A leucine on a glycine-rich loop is the landmark of this site on the Death-on-curing family protein from the Terrabacteria group, and the starting nanobody gathers both framework and CDR side chains around it. All structures and outcomes described here come from computation, not from measurement.

Target sequence: MKYLSKSQIRKLHADLIASSGGLSGLRDEGLLDSAIATPLQGFSGADLYPTIIDKATQLAFGLIRNHPFIDGNKRIGTHAMLVLLYLNEIELAYEDDELIQIILNVAAGQTSRDDLYQWIKTHITE

Starting nanobody: AVQLQASGGGFVQPGGSLRLSCAASGFTFSRYDMGWFRQAPGKEREFVSYIYSKDGSTYYEDSVKGRFTISRDNSKNTVYLQMNSLRAEDTATYYCAANYDDDDELDSKTYWGQGTQVTVSS

A model of the two together, with the target as the first chain:
Amino acid sequence: MKYLSKSQIRKLHADLIASSGGLSGLRDEGLLDSAIATPLQGFSGADLYPTIIDKATQLAFGLIRNHPFIDGNKRIGTHAMLVLLYLNEIELAYEDDELIQIILNVAAGQTSRDDLYQWIKTHITE
Amino acid sequence: AVQLQASGGGFVQPGGSLRLSCAASGFTFSRYDMGWFRQAPGKEREFVSYIYSKDGSTYYEDSVKGRFTISRDNSKNTVYLQMNSLRAEDTATYYCAANYDDDDELDSKTYWGQGTQVTVSS
Repeated sequence: MKYLSKSQIRKLHADLIASSGGLSGLRDEGLLDSAIATPLQGFSGADLYPTIIDKATQLAFGLIRNHPFIDGNKRIGTHAMLVLLYLNEIELAYEDDELIQIILNVAAGQTSRDDLYQWIKTHITE
Repeated sequence: AVQLQASGGGFVQPGGSLRLSCAASGFTFSRYDMGWFRQAPGKEREFVSYIYSKDGSTYYEDSVKGRFTISRDNSKNTVYLQMNSLRAEDTATYYCAANYDDDDELDSKTYWGQGTQVTVSS
């Protein structure tokens, strides 16, 4: 299983800001560290997020809700999720407006982690 | 036309203070987040401070935390940066920026000012 490092996520964020506008800057490094580390957590020898879909869901949710950057948290949450899935040979099919809407609902607290997980599962192409 | 006019820079000794101002026009100021960035010669532009429009919360790069204070006055369409305990490494051109997160396209509308020079030297 492949995962994303903090430096890779910071690079992805910088690239997103450069391509789609906004301001760079890290609001809280601890919140970034937490968002990256949480999908890898275990308890009593059991992985709390056992599948790559679980990990990608939690990574997106953590980046969006923890708000570690001053700008682009929705974008980095979305992009990091898609990249993580792709690195593990999972590709999604969706309309752009559909993806935007579910991410906005995550950010607004109207879509749960489980709802995002189910959305990913129903949009896998392979 | 959007304009961001930064002023208040100058020459100051280490330990001194300066207050930067950025007057904005051409957009709905109260809906935009405001920030300060700086660029020293031969270096990349770096984040200094940010203030959100929604709740007025403020954030600072670690090297300036406790020394710099960002504030805004929506009635004057102006953002400020109070810089205290200035050090030689604070020498740079300081730029103000306005930013609006565009949820409809997951992108941002960003405007930049021309900058004001701050030089800290003994």

Residues are numbered sequentially along each chain, not by an antibody scheme. The leucine is target L23, surrounded by binder F37, Y50, A97, N99, T110 and W112. A second target loop carries H67, I70 and D71, and nearby helices supply K74, R75 and I100. Each swap is made in the binder and judged against the current lead, initially the starting nanobody.

## Variant 1: L106→E

Binder L106, in CDR3, lies against target K74, R75 and I100. Swapping it for glutamate has a strongly negative predicted effect, and no reliable pose emerges. Although K74 and R75 are basic, leucine probably uses their aliphatic stems, which form a greasy surface with I100.

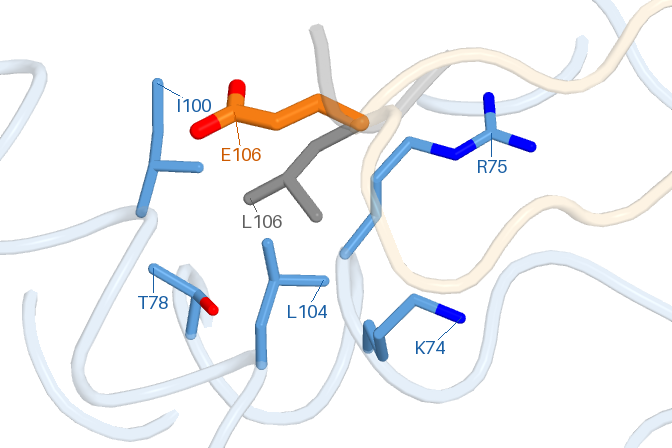
L106→E, with the old side chain in gray, the new one in orange, and target K74, R75, I100 and L104 in blue. Dashes in these pictures mark polar contacts in a single prediction; the discussion ignores those that don't recur across predictions.

## Variant 2: L106→D

Aspartate puts a shorter acid in the same leucine's place beside target K74, R75 and I100. The predicted effect is again strongly negative, and the binder cannot be placed with confidence. Stripping water from a carboxylate here likely costs more than any salt bridge repays.

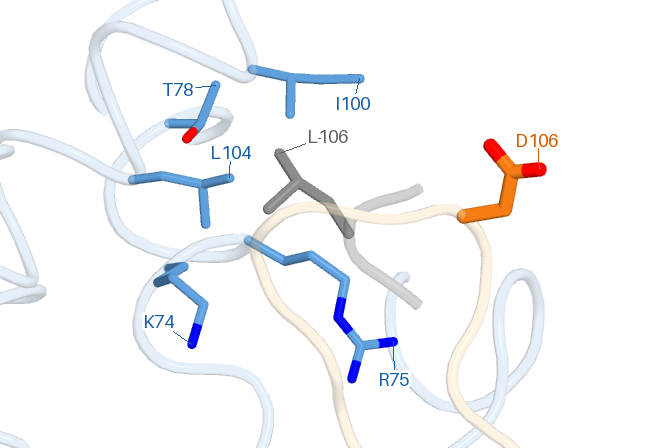
L106→D laid onto the earlier design's pose, near target K74, R75 and I100.

## Variant 3: Y50→W

In CDR2, binder Y50 touches target L23 and I70, and tryptophan enlarges its ring. This proves strongly negative in the prediction, leaving no trustworthy pose. The space between these target residues may be too tight for an indole.

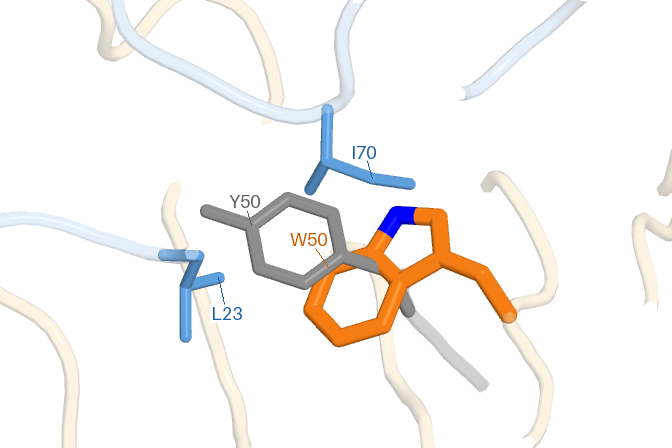
Y50→W beside target L23 and I70.

## Variant 4: Y52→D

Binder Y52, also in CDR2, rests on target H67 and hydrogen-bonds to the backbone of I70. With aspartate there, the predicted effect is negative. The new contacts are uncertain, but so short a side chain probably reaches neither partner.

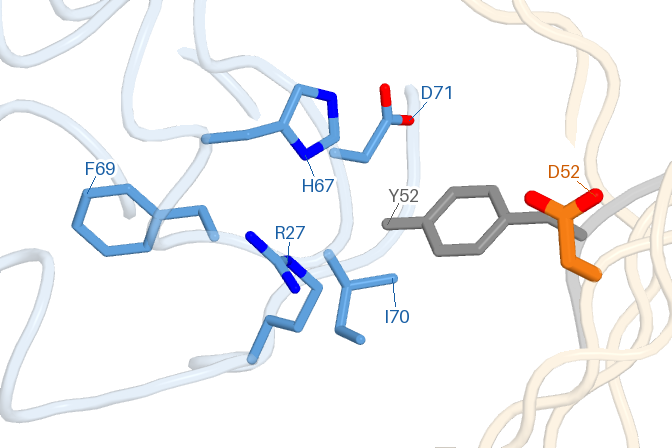
Y52→D with target R27, H67, I70 and D71.

## Variant 5: L106→V

Valine shortens the CDR3 leucine that meets target K74, R75 and I100, while staying nonpolar. The predicted effect is negative, though less so than with the acids. No pose is well supported, but the comparison suggests that leucine's reach and shape matter alongside its hydrophobicity.

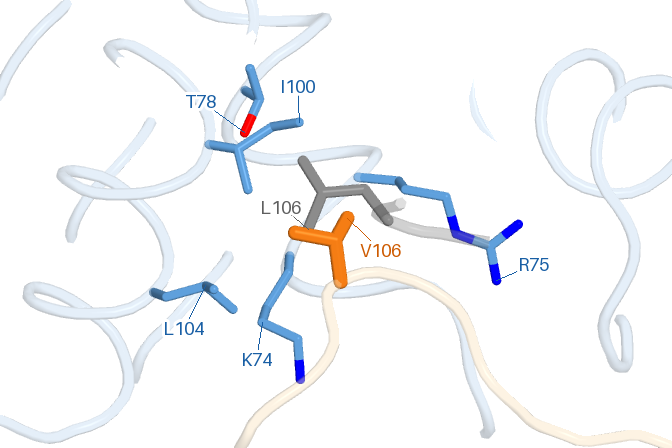
L106→V facing target K74, R75 and I100.

## Variant 6: S108→E

Binder S108, in CDR3, hydrogen-bonds to target D71 and R75, and its backbone bonds to that of target S20. Glutamate brings a strongly negative predicted effect, with no settled pose. It may crowd a small polar niche while putting like charge beside D71.

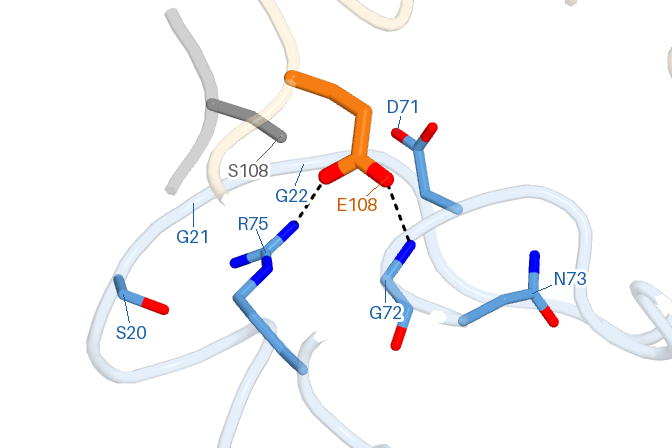
S108→E among target S20, D71 and R75.

## Variant 7: Y52→L

Leucine replaces the CDR2 tyrosine that contacts target H67 and the I70 backbone. The predicted effect is negative, and the binder's placement is unclear. Since an acid and an aliphatic residue fare alike, the position probably benefits from tyrosine's ring, its hydroxyl or both.

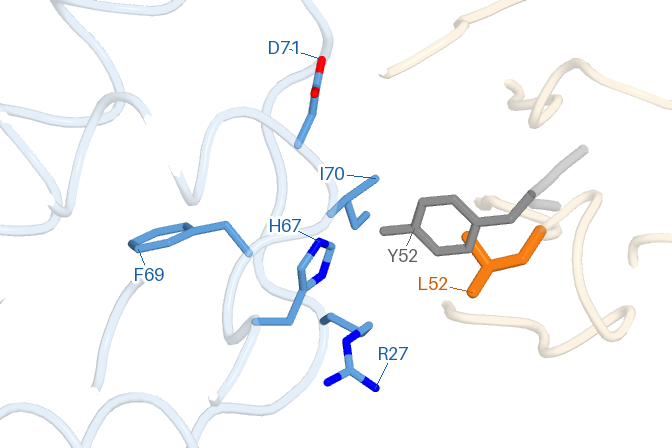
Y52→L near target R27, H67 and I70.

## Variant 8: S108→K

Lysine takes over from the CDR3 serine bonded to target S20, D71 and R75. The prediction shows a strongly negative effect and gives no dependable pose. With both charges faring badly, added size or the lost hydroxyl is a likelier cause than the sign of the charge.

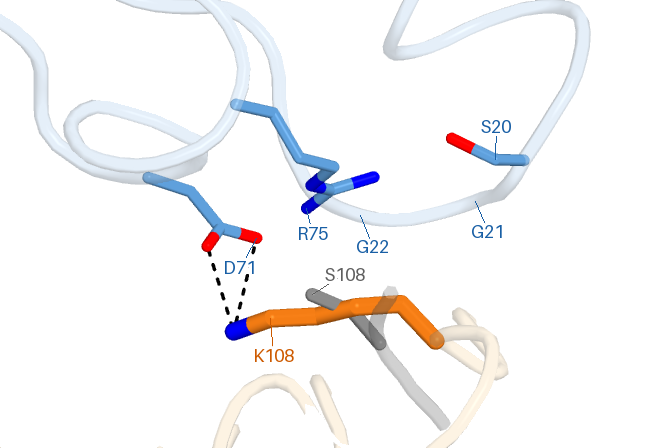
S108→K beside target S20, D71 and R75.

## Variant 9: S108→R

Arginine brings a guanidinium group to serine's place among target S20, D71 and R75. Its predicted effect is negative, if milder than lysine's. There is no firm pose to explain that difference, but all three long replacements point to a cramped niche.

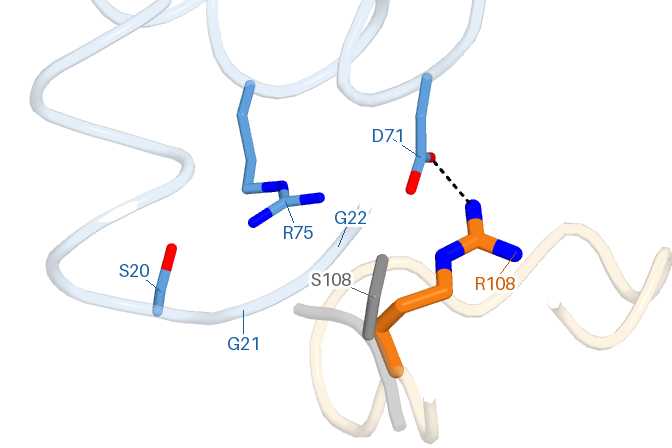
S108→R with target S20, D71 and R75.

## Variant 10: D101→Y

Binder D101, in CDR3, forms a salt bridge with target K74 but also sits near the like-charged D71. Tyrosine removes the charge, and the predicted effect is negative. The pose is unresolved; the salt bridge may outweigh the repulsion, or the ring may not fit.

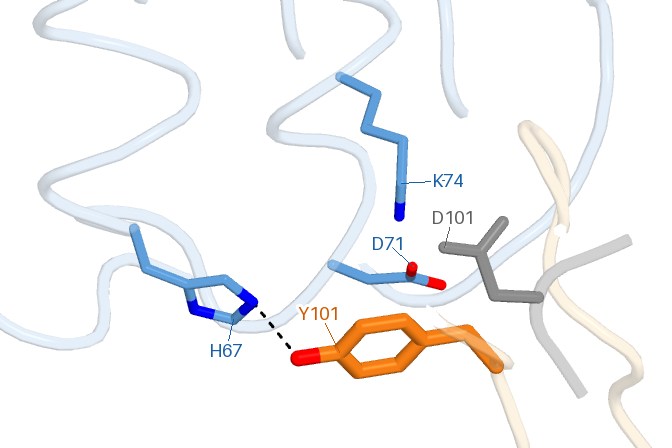
D101→Y near target H67, D71 and K74.

## Variant 11: N99→V

Binder N99, in CDR3, leans on target L23 and hydrogen-bonds to D71. A strongly negative predicted effect follows the swap to valine, with no convincing pose. Valine's side chain cannot donate a hydrogen bond, so it may leave D71 covered without a polar partner.

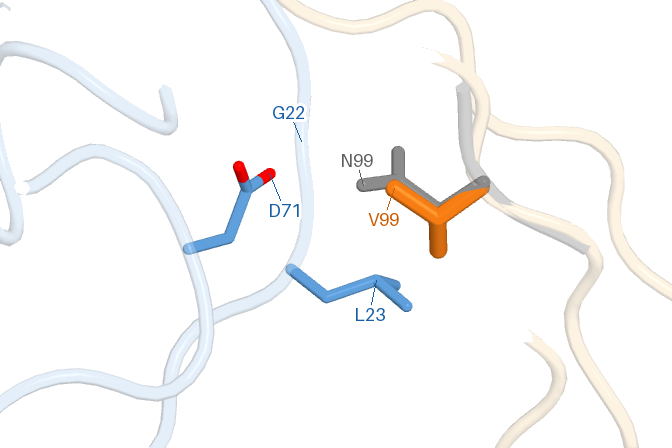
N99→V laid onto the earlier design's pose, with target G22, L23 and D71.

## Variant 12: D103→E

Binder D103, in CDR3, only grazes target K74 and L104, and glutamate lengthens it by one methylene. The predicted effect is positive, and this variant becomes the current lead. E103 brushes the same residues just as lightly, so its contacts do not explain the gain.

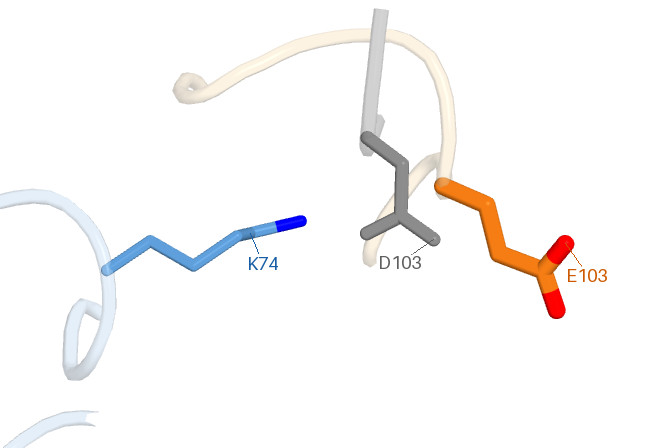
D103→E near target K74, with the old binder laid onto the new pose.

## Variant 13: L106→D

Aspartate is now tried with E103 present. In the current lead, binder L106 nestles against target K74, I100, I103 and L104, with a backbone hydrogen bond to R75. The predicted effect remains strongly negative, and no credible pose results. This largely nonpolar patch appears to disfavor an acid in either background.

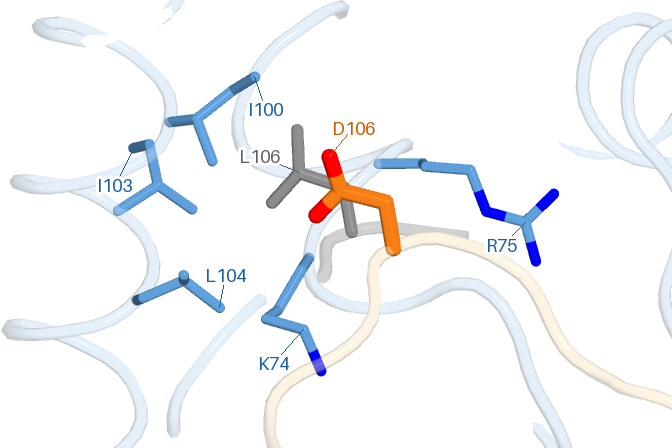
L106→D against target K74, R75, I100, I103 and L104.

## Variant 14: Y59→Q

Binder Y59, in CDR2, lies against target R27 and I70 and hydrogen-bonds to R27. Glutamine is about neutral in predicted effect, so the current lead stands. Q59 touches both residues without the hydrogen bond, and binder T110 gains a contact with target G22. Tyrosine's ring and bond both seem dispensable.

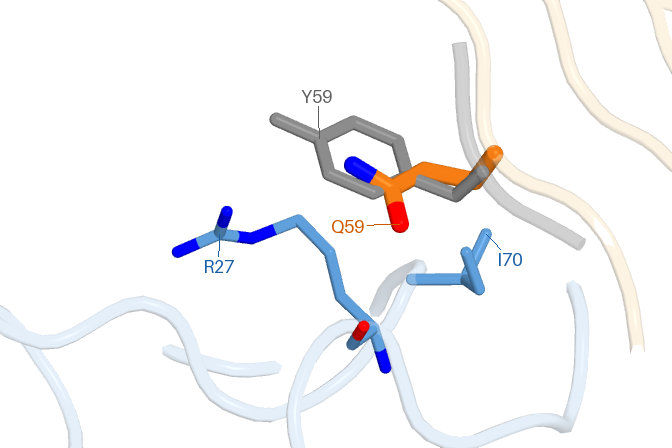
Y59→Q beside target R27 and I70.

## Variant 15: N99→L

Leucine, similar in shape but nonpolar, replaces the CDR3 asparagine that touches target L23 and bonds to D71. The predicted effect is strongly negative, with the docking left uncertain. Taken with valine, this suggests that the position needs polarity despite its nearness to L23.

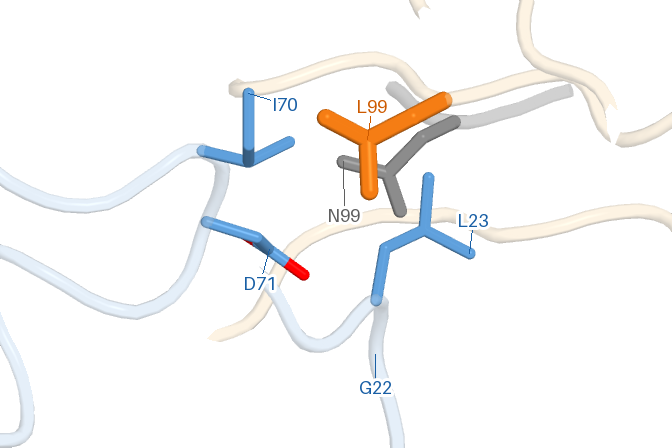
N99→L among target G22, L23, I70 and D71.

## Variant 16: Y59→V

Valine replaces the CDR2 tyrosine that contacts target I70 and hydrogen-bonds to R27. Here the predicted effect is strongly positive, and V59 joins E103 in the current lead. Valine still meets R27 and I70, without the hydrogen bond. Glutamine kept the same partners for no gain, so a compact nonpolar side chain may fit better or steady the local strand, though the contacts alone do not show why.

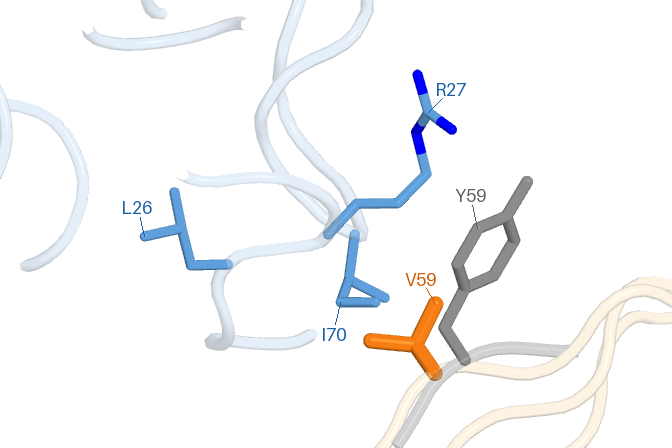
Y59→V with target L26, R27 and I70.

## Variant 17: D107→P

In the current lead, binder D107 of CDR3 forms a salt bridge with target R75. Swapping in proline is strongly negative in predicted effect. P107 only skims target S20 and R75, and binder E105 loses its backbone hydrogen bond to target K74. The missing charge and a constrained backbone probably both contribute.

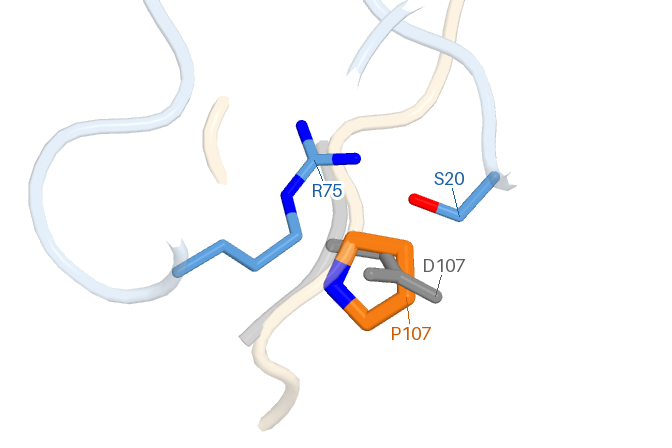
D107→P near target S20 and R75.

## Variant 18: T110→I

Binder T110, in CDR3, sits against target L23, and isoleucine makes it larger and nonpolar. The predicted effect is negative. I110 reaches target G22 as well as L23, but binder A97 loses touch with L23, and binder D101 is no longer close to target D71. The extra bulk may shift how CDR3 sits around L23.

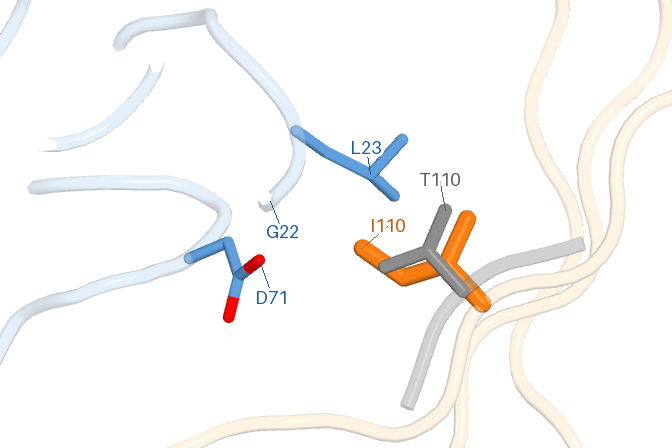
T110→I beside target G22, L23 and D71.

## The best design and what the target favors

The best design is variant 16, carrying D103→E/Y59→V. It is predicted to be far better than the start, and its interface is modelled with moderate confidence.

Final sequence: AVQLQASGGGFVQPGGSLRLSCAASGFTFSRYDMGWFRQAPGKEREFVSYIYSKDGSTVYEDSVKGRFTISRDNSKNTVYLQMNSLRAEDTATYYCAANYDDEDELDSKTYWGQGTQVTVSS

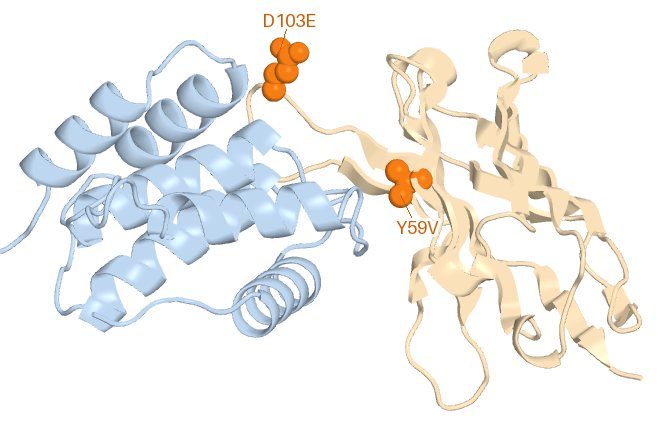
The final complex, with the target in pale blue, the binder in pale orange, and the changed side chains V59 and E103 as orange spheres.

The predictions favor a close-fitting collar around target L23, formed by binder F37, Y50, A97, N99, T110 and W112, with F47 and Y50 covering target I70. Of these binder positions, only 50, 99 and 110 were varied. Leucine is preferred at binder 106, against target K74, I100, I103 and L104, and compact valine at 59, against target R27 and I70. Tyrosine is the best residue tried at binder 52, although in the final model it rests on target R27.

Near target D71, the predictions favor small polar residues: binder S108, which keeps its hydrogen bond to D71, and N99, whose bond is absent from the final model. They also favor acids at binder 101 and 107, paired with target K74 and R75, and glutamate at 103 for reasons that remain unclear. They argue against extra bulk at 50 or 110, long charged side chains at 108, aliphatic residues at 99, proline at 107, and an acid or a shorter side chain at 106.